# Mutational analysis of a minibinder against a *Pustulibacterium marinum* succinylglutamate desuccinylase/aspartoacylase family protein

Target sequence: MHAGDANEDLLPFICYYNNTHFTAQTQLAAQLCDVSGFENIVSYPYHLAADQPAEYAFKQAVQQGIPALSIEMGKLGNVNPEEISTITNAVHRMLNYMNMYQKATPKINIAKNYFTNQAYIPVPMQGLFYSDYKAGDIVTKGTLLGIVKDIFGNELGKVHATATGTILYKIGTPPVTKGQTLFCIGIN

Starting minibinder (63 residues): MIDFDDIEFTDDKVIFGGEVLKSQKVNSLKTFTDEETGERSLKISYYNADGDEIDSLLIVLSR

The two are predicted to dock like this:
């Protein structure tokens, strides 16, 4: 998961793996996201057999039945004091829910957005990417999202939305390298 | 992105967002950094006297 890099434009969200082999872990992770106070909740479809090796602490925690989740916040590499407070309150709400640590947190009543699938749009070639779209925008499949150009301003390629949904994150600066995730579109 | 400098660790307590965490159900805090992506993870755990992992939560915080 690469959301929240210094060069990304992103919608604040909390996410977890939805893994059918680890149902109890997945249910707990989903409940923790629900009590976190985040408006945008992303469920990543994921299938990892219990006996397959995992290279990341995140995946290893999932395989061991530990609730694992990710908080994605901080547009273009910046996190302000309000965002820090949002994250710390989310952690406190989750620990309260787990009966690990009891701390009063601000009460909130929020409508939530659930994204249960994602479309990842890779950078098609190296260059300078320009887009009028930003994280949080709703797009339809086929929408022209932007254009990769060379340093002389010549068009190298167009990038279109491969799904209808909400832009969860995108590369926030023009320099791009082939194979980077250019957009992640959340599908609900 | 969250900087772990906003979180303090001591031998007998955890400070998170300037608040002291005190609980008999939290006695371990471990951090991890993915060398390729720079992603940072925080594992919050309780281990019993026999060293068994009773409860844990892993949180990935973007850089």
């Amino acid at each position: 998961m690469h959301a929240g890099d210094a060069n990304e434009d992103l919608l604040p969200f909390i996410c977890y793996y939805n893994n059918t082999h680890f149902t109890a872990q997945t249910q707990l992770a989903a409940q923790l996201c629900d009590v976190s106070g985040f408006e945008n909740i992303v469920s990543y479809p994921y299938h990892l057999a219990a006996d397959q090796p995992a290279e990341y602490a995140f995946k290893q925690a999932v395989q061991q039945g530990i609730p694992a989740l990710s908080i994605e916040m901080g547009k273009l590499g910046n996190v302000n004091p309000e965002e820090i407070s949002t994250i710390t309150n989310a952690v406190h709400r989750m620990l309260n829910y787990m009966n690990m640590y009891q701390k009063a947190t601000p009460k909130i009543n929020i409508a939530k957005n659930y994204f249960t699938n994602q479309a990842y749009i890779p950078v098609p070639m190296q260059g300078l990417f320009y887009s009028d779209y930003k994280a949080g925008d709703i797009v339809t499949k086929g929408t022209l999202l932007g254009i990769v150009k060379d340093i002389f301003g010549n068009e190298l390629g167009k990038v279109h939305a491969t799904a209808t949904g909400t832009i969860l994150y995108k590369i926030g600066t023009p320099p791009v390298t082939k194979g980077q995730t250019l957009f992640c579109i959340g599908i609900n | 992105m969250i900087d772990f400098d906003d979180i303090e660790f001591t031998d007998d307590k955890v400070i998170f967002g300037g608040e002291v965490l005190k609980s008999q159900k939290v006695n371990s805090l471990k951090t991890f950094t993915d060398e390729e992506t720079g992603e940072r993870s925080l594992k919050i755990s309780y281990y019993n006297a026999d060293g068994d992992e009773i409860d844990s939560l892993l949180i990935v915080l973007s850089r």

The site centres on a target strand whose L69 and I71, with the preceding P67, form backbone hydrogen bonds to L58 and V60 in binder strand 5. Binder F16 rests on helical target residues T88 and V91, while a binder loop follows target M100, Y101 and K103.

All structures and outcomes here are computed predictions, not measurements, and real binding may differ. Each candidate derives from and is compared with the best design so far; mutations carry forward only where stated.

## 1. V20M/S56M

V20M/S56M is predicted to behave as a compromised binder. Binder loop residue 20 loses its backbone hydrogen bond to target Y101, and strand residue 56 leaves target I66, only grazing P67. Either loss could contribute.

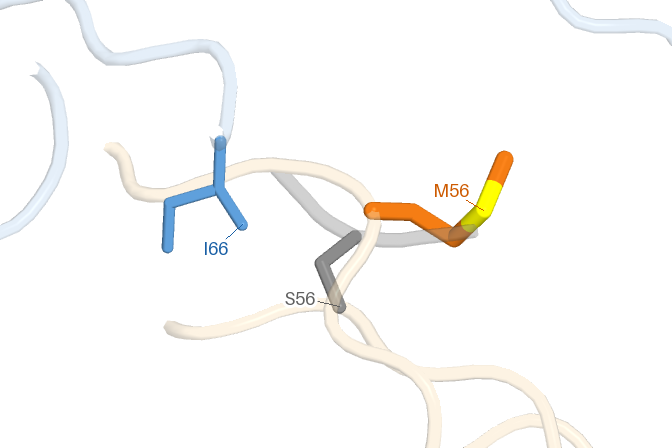
S56M near target I66, with the old side chain gray, the new one orange and the target blue. Here and below, any dashes link polar atoms that lie close in one sampled model; some don't hold up in repeat predictions, and the text doesn't count them.

## 2. S23T/F32L/D52S

Following S23T/F32L/D52S, the modelled complex is much less stable. Of these binder residues, only loop S23 previously has a steady partner, target Y101. The variant cannot be placed reliably, so contacts offer no explanation.

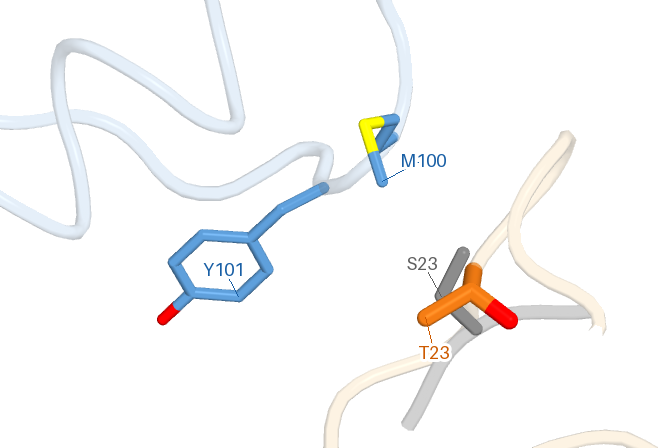
S23T with target M100 and Y101.

## 3. K22N/D55N

For K22N/D55N, predicted affinity improves greatly, and both mutations carry forward. Where binder K22 only grazes target Y101, N22 lies against target M100 and pairs with its backbone. The binder repositions, and its strand residue 55 releases M100. Better anchoring of the loop plausibly helps, although neither mutation is tested alone.

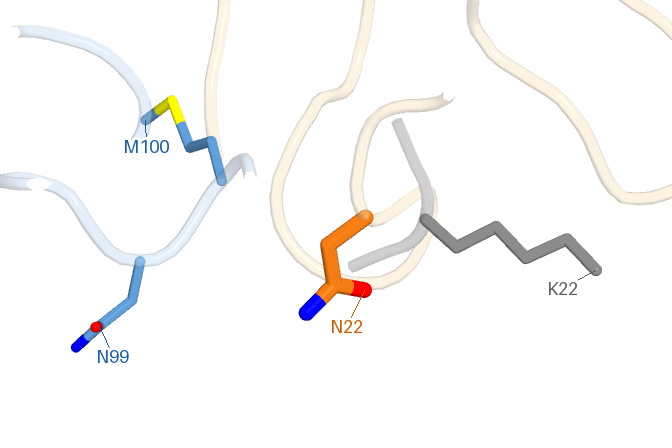
K22N with target N99 and M100, the old binder superposed on the new pose.

## 4. G17Q/L61K

G17Q/L61K is expected to behave as a severely compromised binder. In binder strand 5, residue 61 exchanges target I71 for I87. Loop Q17 makes little contact, and its neighbour F16 loses both packing and a hydrogen bond with target H92, perhaps because the loop needs glycine's flexibility.

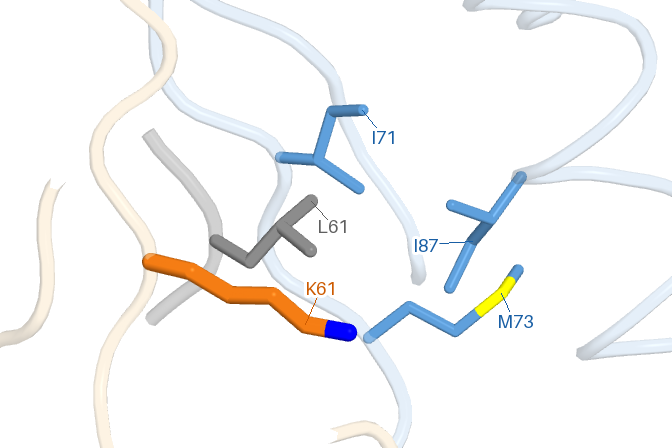
L61K with target I71, M73 and I87.

## 5. M1L/K25F/S56H

Following M1L/K25F/S56H, the computed complex is less stable. Binder H56 gains target I66, but residue 25 loosens from target N99 and residue 1 loses its marginal contact with target I84. An aromatic ring may suit the polar asparagine less well than lysine does.

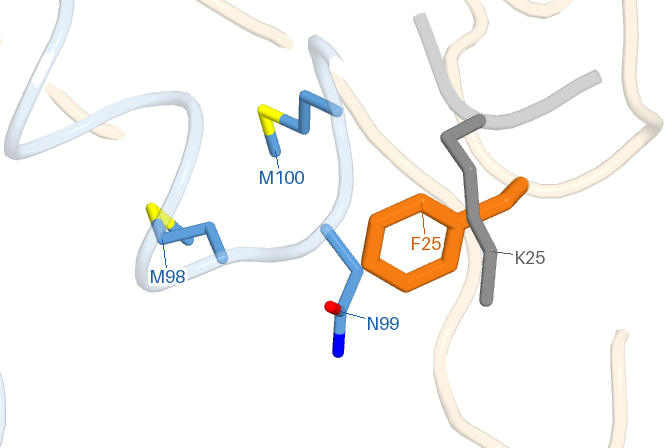
K25F with target M98, N99 and M100.

## 6. V14I/L61K

For V14I/L61K, predicted affinity declines. The binder docks differently: I14 in strand 2 newly meets target V91, while residue 61 leaves target I71 for N99 and M100. This relocation suggests a less favorable placement of strand 5.

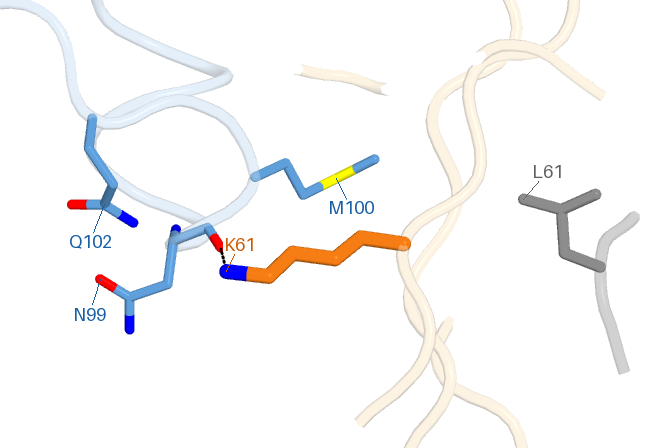
L61K with target N99, M100 and Q102, the old binder superposed on the new pose.

## 7. L21F/I59V

L21F/I59V is modelled as a weaker binder. Its larger loop residue F21 adds target M100, but the shorter V59 in strand 5 no longer reaches target V91. Binder F16 also releases target V91 and H92, so reduced coverage of this helix may outweigh the gain.

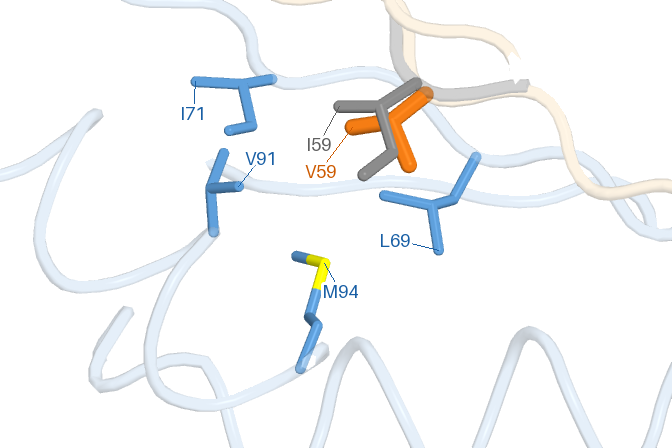
I59V with target L69, I71, V91 and M94.

## 8. F16A/L21M/L61I

Following F16A/L21M/L61I, the predicted complex is less stable. Without its ring, binder residue 16 loses target V91 and H92. In the shifted binder, M21 also leaves target L95 and Y101, and I61 only skims target I71. Lost hydrophobic burial is a likely cause.

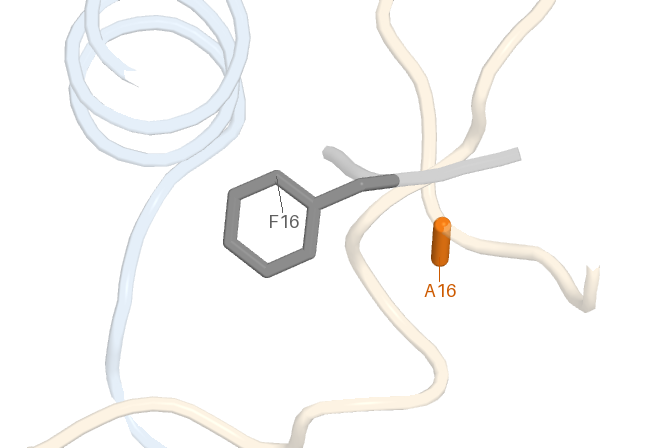
F16A, the old binder superposed on the new pose, with no target residue near enough to draw.

## 9. L21Q/S56A/L58A

For L21Q/S56A/L58A, computed affinity declines sharply. The binder moves, and its polar Q21 abandons target L95 and Y101. Binder A58 keeps the backbone pairing but loses target A57 and A61, while binder A56 gains target I66. Strand pairing apparently cannot make up for the missing leucine packing.

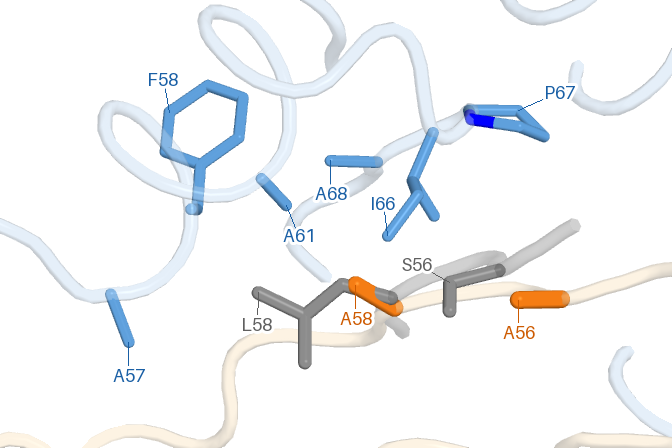
L58A and S56A with target A57, A61, I66 and A68.

## 10. F9Q/D52S/L61K

F9Q/D52S/L61K is predicted to behave as an improved binder, and all three mutations carry forward. Binder K61 retains target I71, adds M73 and I87, and hydrogen-bonds to the target backbone at M73 and K75. Lysine plausibly fits because its aliphatic stem covers nonpolar residues while its amine reaches carbonyls.

Binder residues 9 and 52 have no steady target contact before or after. They may still matter, since L61K does not make these bonds in candidates 4 and 6.

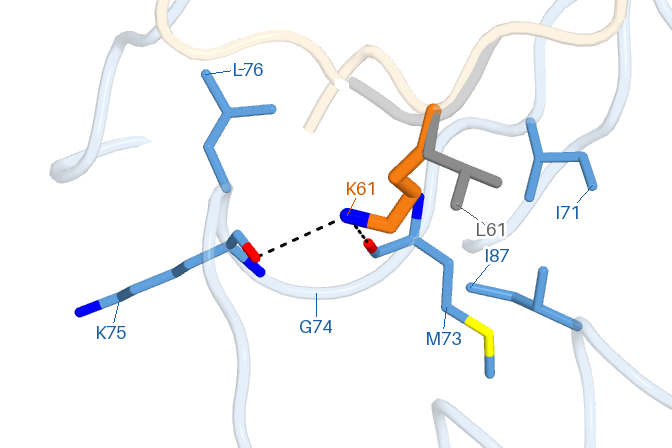
L61K with target I71, M73, K75 and I87.

## 11. L57M/R63Q

Following L57M/R63Q, the modelled complex is less stable. Neutral Q63 at the binder terminus gives up salt bridges to target E8 and E72 and moves to L76. Binder strand residue 57 trades target L32 for M98. Either change may be responsible.

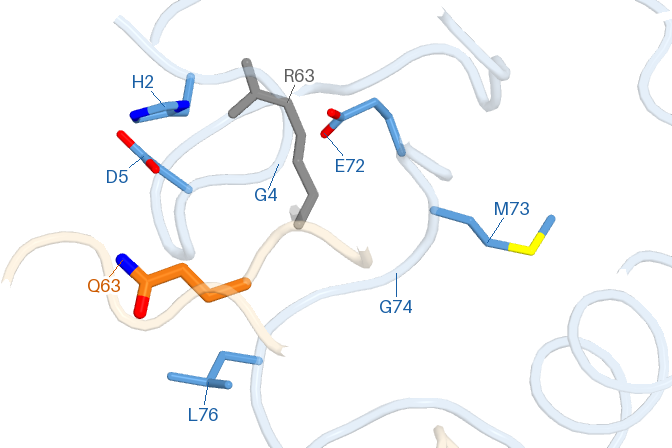
R63Q with target H2, E72 and L76.

## 12. V60L/R63Q

For V60L/R63Q, predicted affinity holds roughly steady, and the candidate is not retained. Binder Q63 again lacks the salt bridges, while L60 preserves strand pairing and additionally reaches target A57. The larger side chain may compensate, or the salt bridges may contribute little.

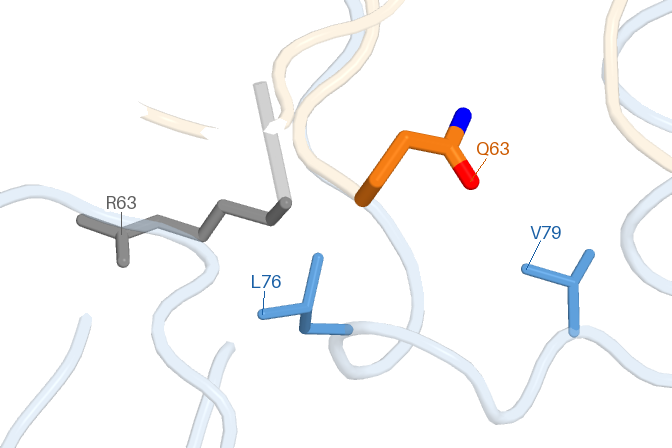
R63Q with target L76 and V79, the old binder superposed on the new pose.

## 13. F4V/L21K/L58A

F4V/L21K/L58A is expected to be a much weaker binder. As it repositions, V4 loses target I87, charged K21 leaves target L95 and Y101, and A58 loses target A57 and A61. As in candidate 9, the backbone bonds at binder position 58 survive, pointing to lost nonpolar contact.

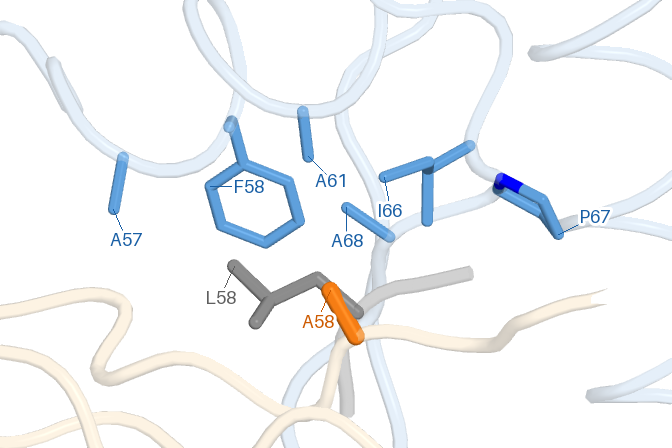
L58A with target A57, A61, P67 and A68.

## 14. L21M/D34Y/E39Y

Following L21M/D34Y/E39Y, the computed complex is far less stable. Binder M21 keeps target L95 and Y101, and the tyrosines, at previously little-engaged positions in strands 3 and 4, reach target A57 and A54. However, the binder shifts and its N22 detaches from target M100, possibly because of the added bulk.

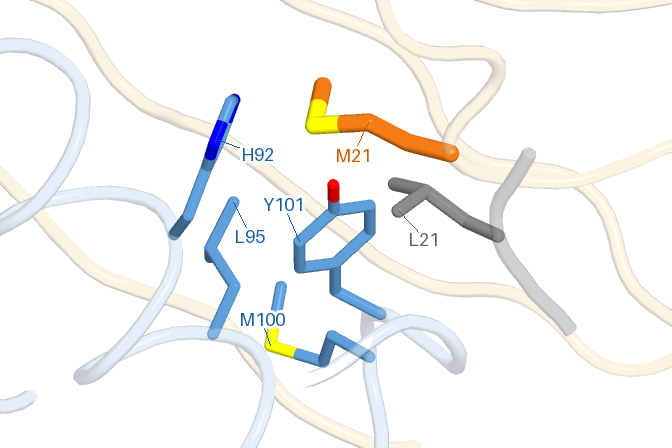
L21M with target H92, L95, M100 and Y101.

## 15. M1K/K25E

For M1K/K25E, modelled affinity falls steeply. Binder residue 1, now charged, leaves nonpolar target I84, and residue 25 moves from target N99 to Y101. Binder F4 also loses target I87, suggesting that the charge changes disturb the wider docking.

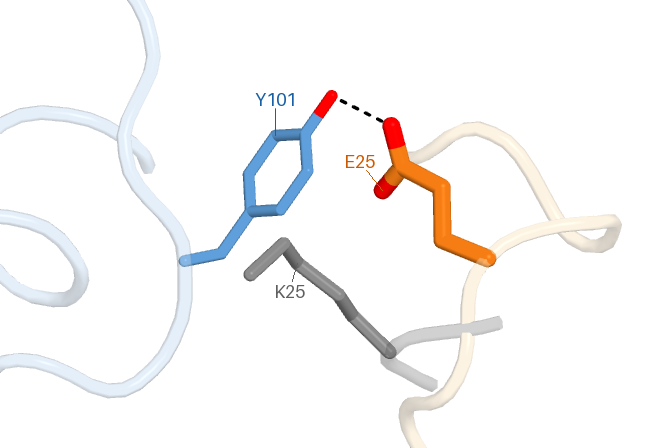
K25E with target Y101, the old binder superposed on the new pose.

## 16. F16H/Y46W/L57F

F16H/Y46W/L57F is predicted to behave as a strongly compromised binder. Its H16 hydrogen-bonds to target H92 but lacks phenylalanine's packing along that helix. Binder W46 retains target M98 and M100, which binder F57 now also touches. Crowding there may explain why the binder shifts and its L58 leaves target A57 and A61.

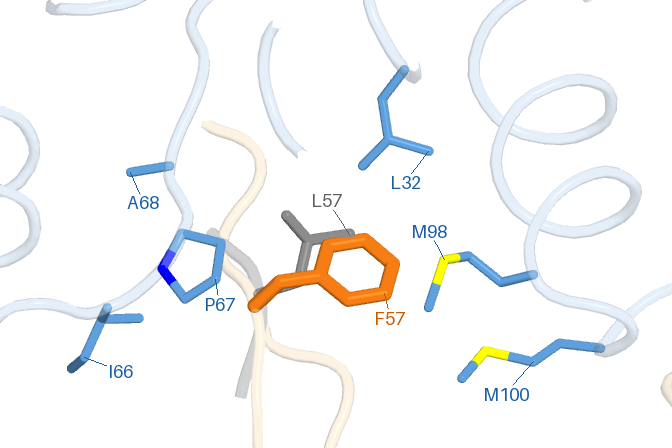
L57F with target L32, P67, M98 and M100.

## 17. E39D/S41L/K61R

Following E39D/S41L/K61R, the predicted complex is about equally stable, and the best design so far is unchanged. In binder strand 4, D39 gains a hydrogen bond to target H2, while residue 41 remains peripheral. Binder R61 keeps only target I87 among lysine's partners. Gains and losses may cancel.

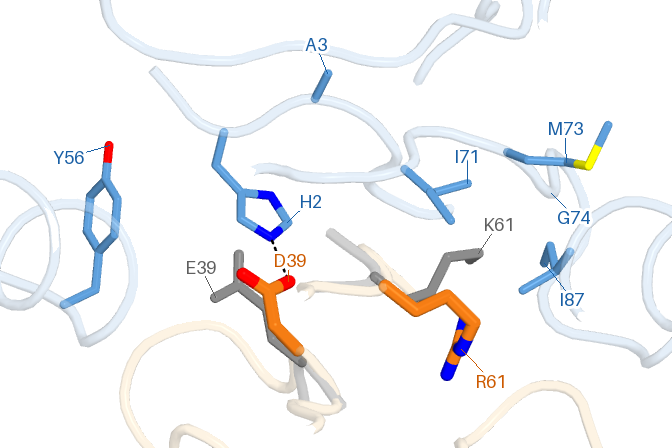
K61R and E39D with target H2, I71, M73 and I87.

## Final design and target preferences

The overall best is candidate 10, which carries F9Q/K22N/D52S/D55N/L61K. Its interface is confidently modelled, and its predicted binding is far better than that of the starting design.

Final sequence: MIDFDDIEQTDDKVIFGGEVLNSQKVNSLKTFTDEETGERSLKISYYNADGSEINSLLIVKSR

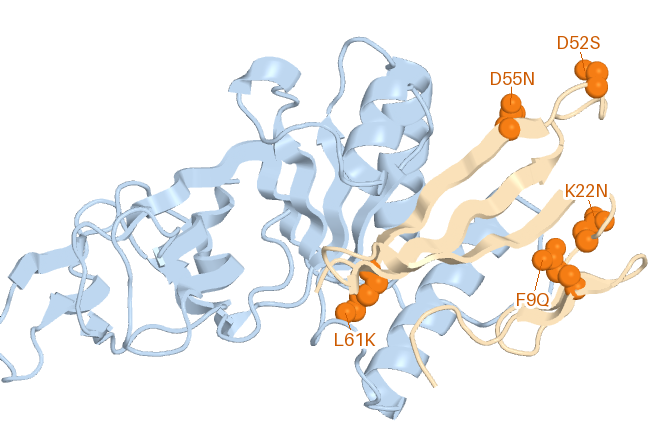
The final complex, with the target pale blue, the binder pale orange and mutated side chains as orange spheres.

The predictions favor a binder strand paired with the target backbone at P67, L69 and I71 and supported by aliphatic side chains: leucine at binder position 58, isoleucine at 59, and valine or possibly leucine at 60. Lysine at 61 is favored where it can reach the backbone of target M73 and K75. Binder R63 complements target E8 and E72 but appears replaceable in some contexts.

Beside the strand, the predictions favor hydrophobic binder F16 and L21 against the target helix spanning T88 to L95, and the N22/N55 pair, with N22 bonded to target M100. Because mutations are always combined, these assignments remain inferences. The predictions disfavor designs that shorten binder residue 58, make 16 or 21 polar, add tyrosines at 34 and 39, or change the charges at 1 and 25 together.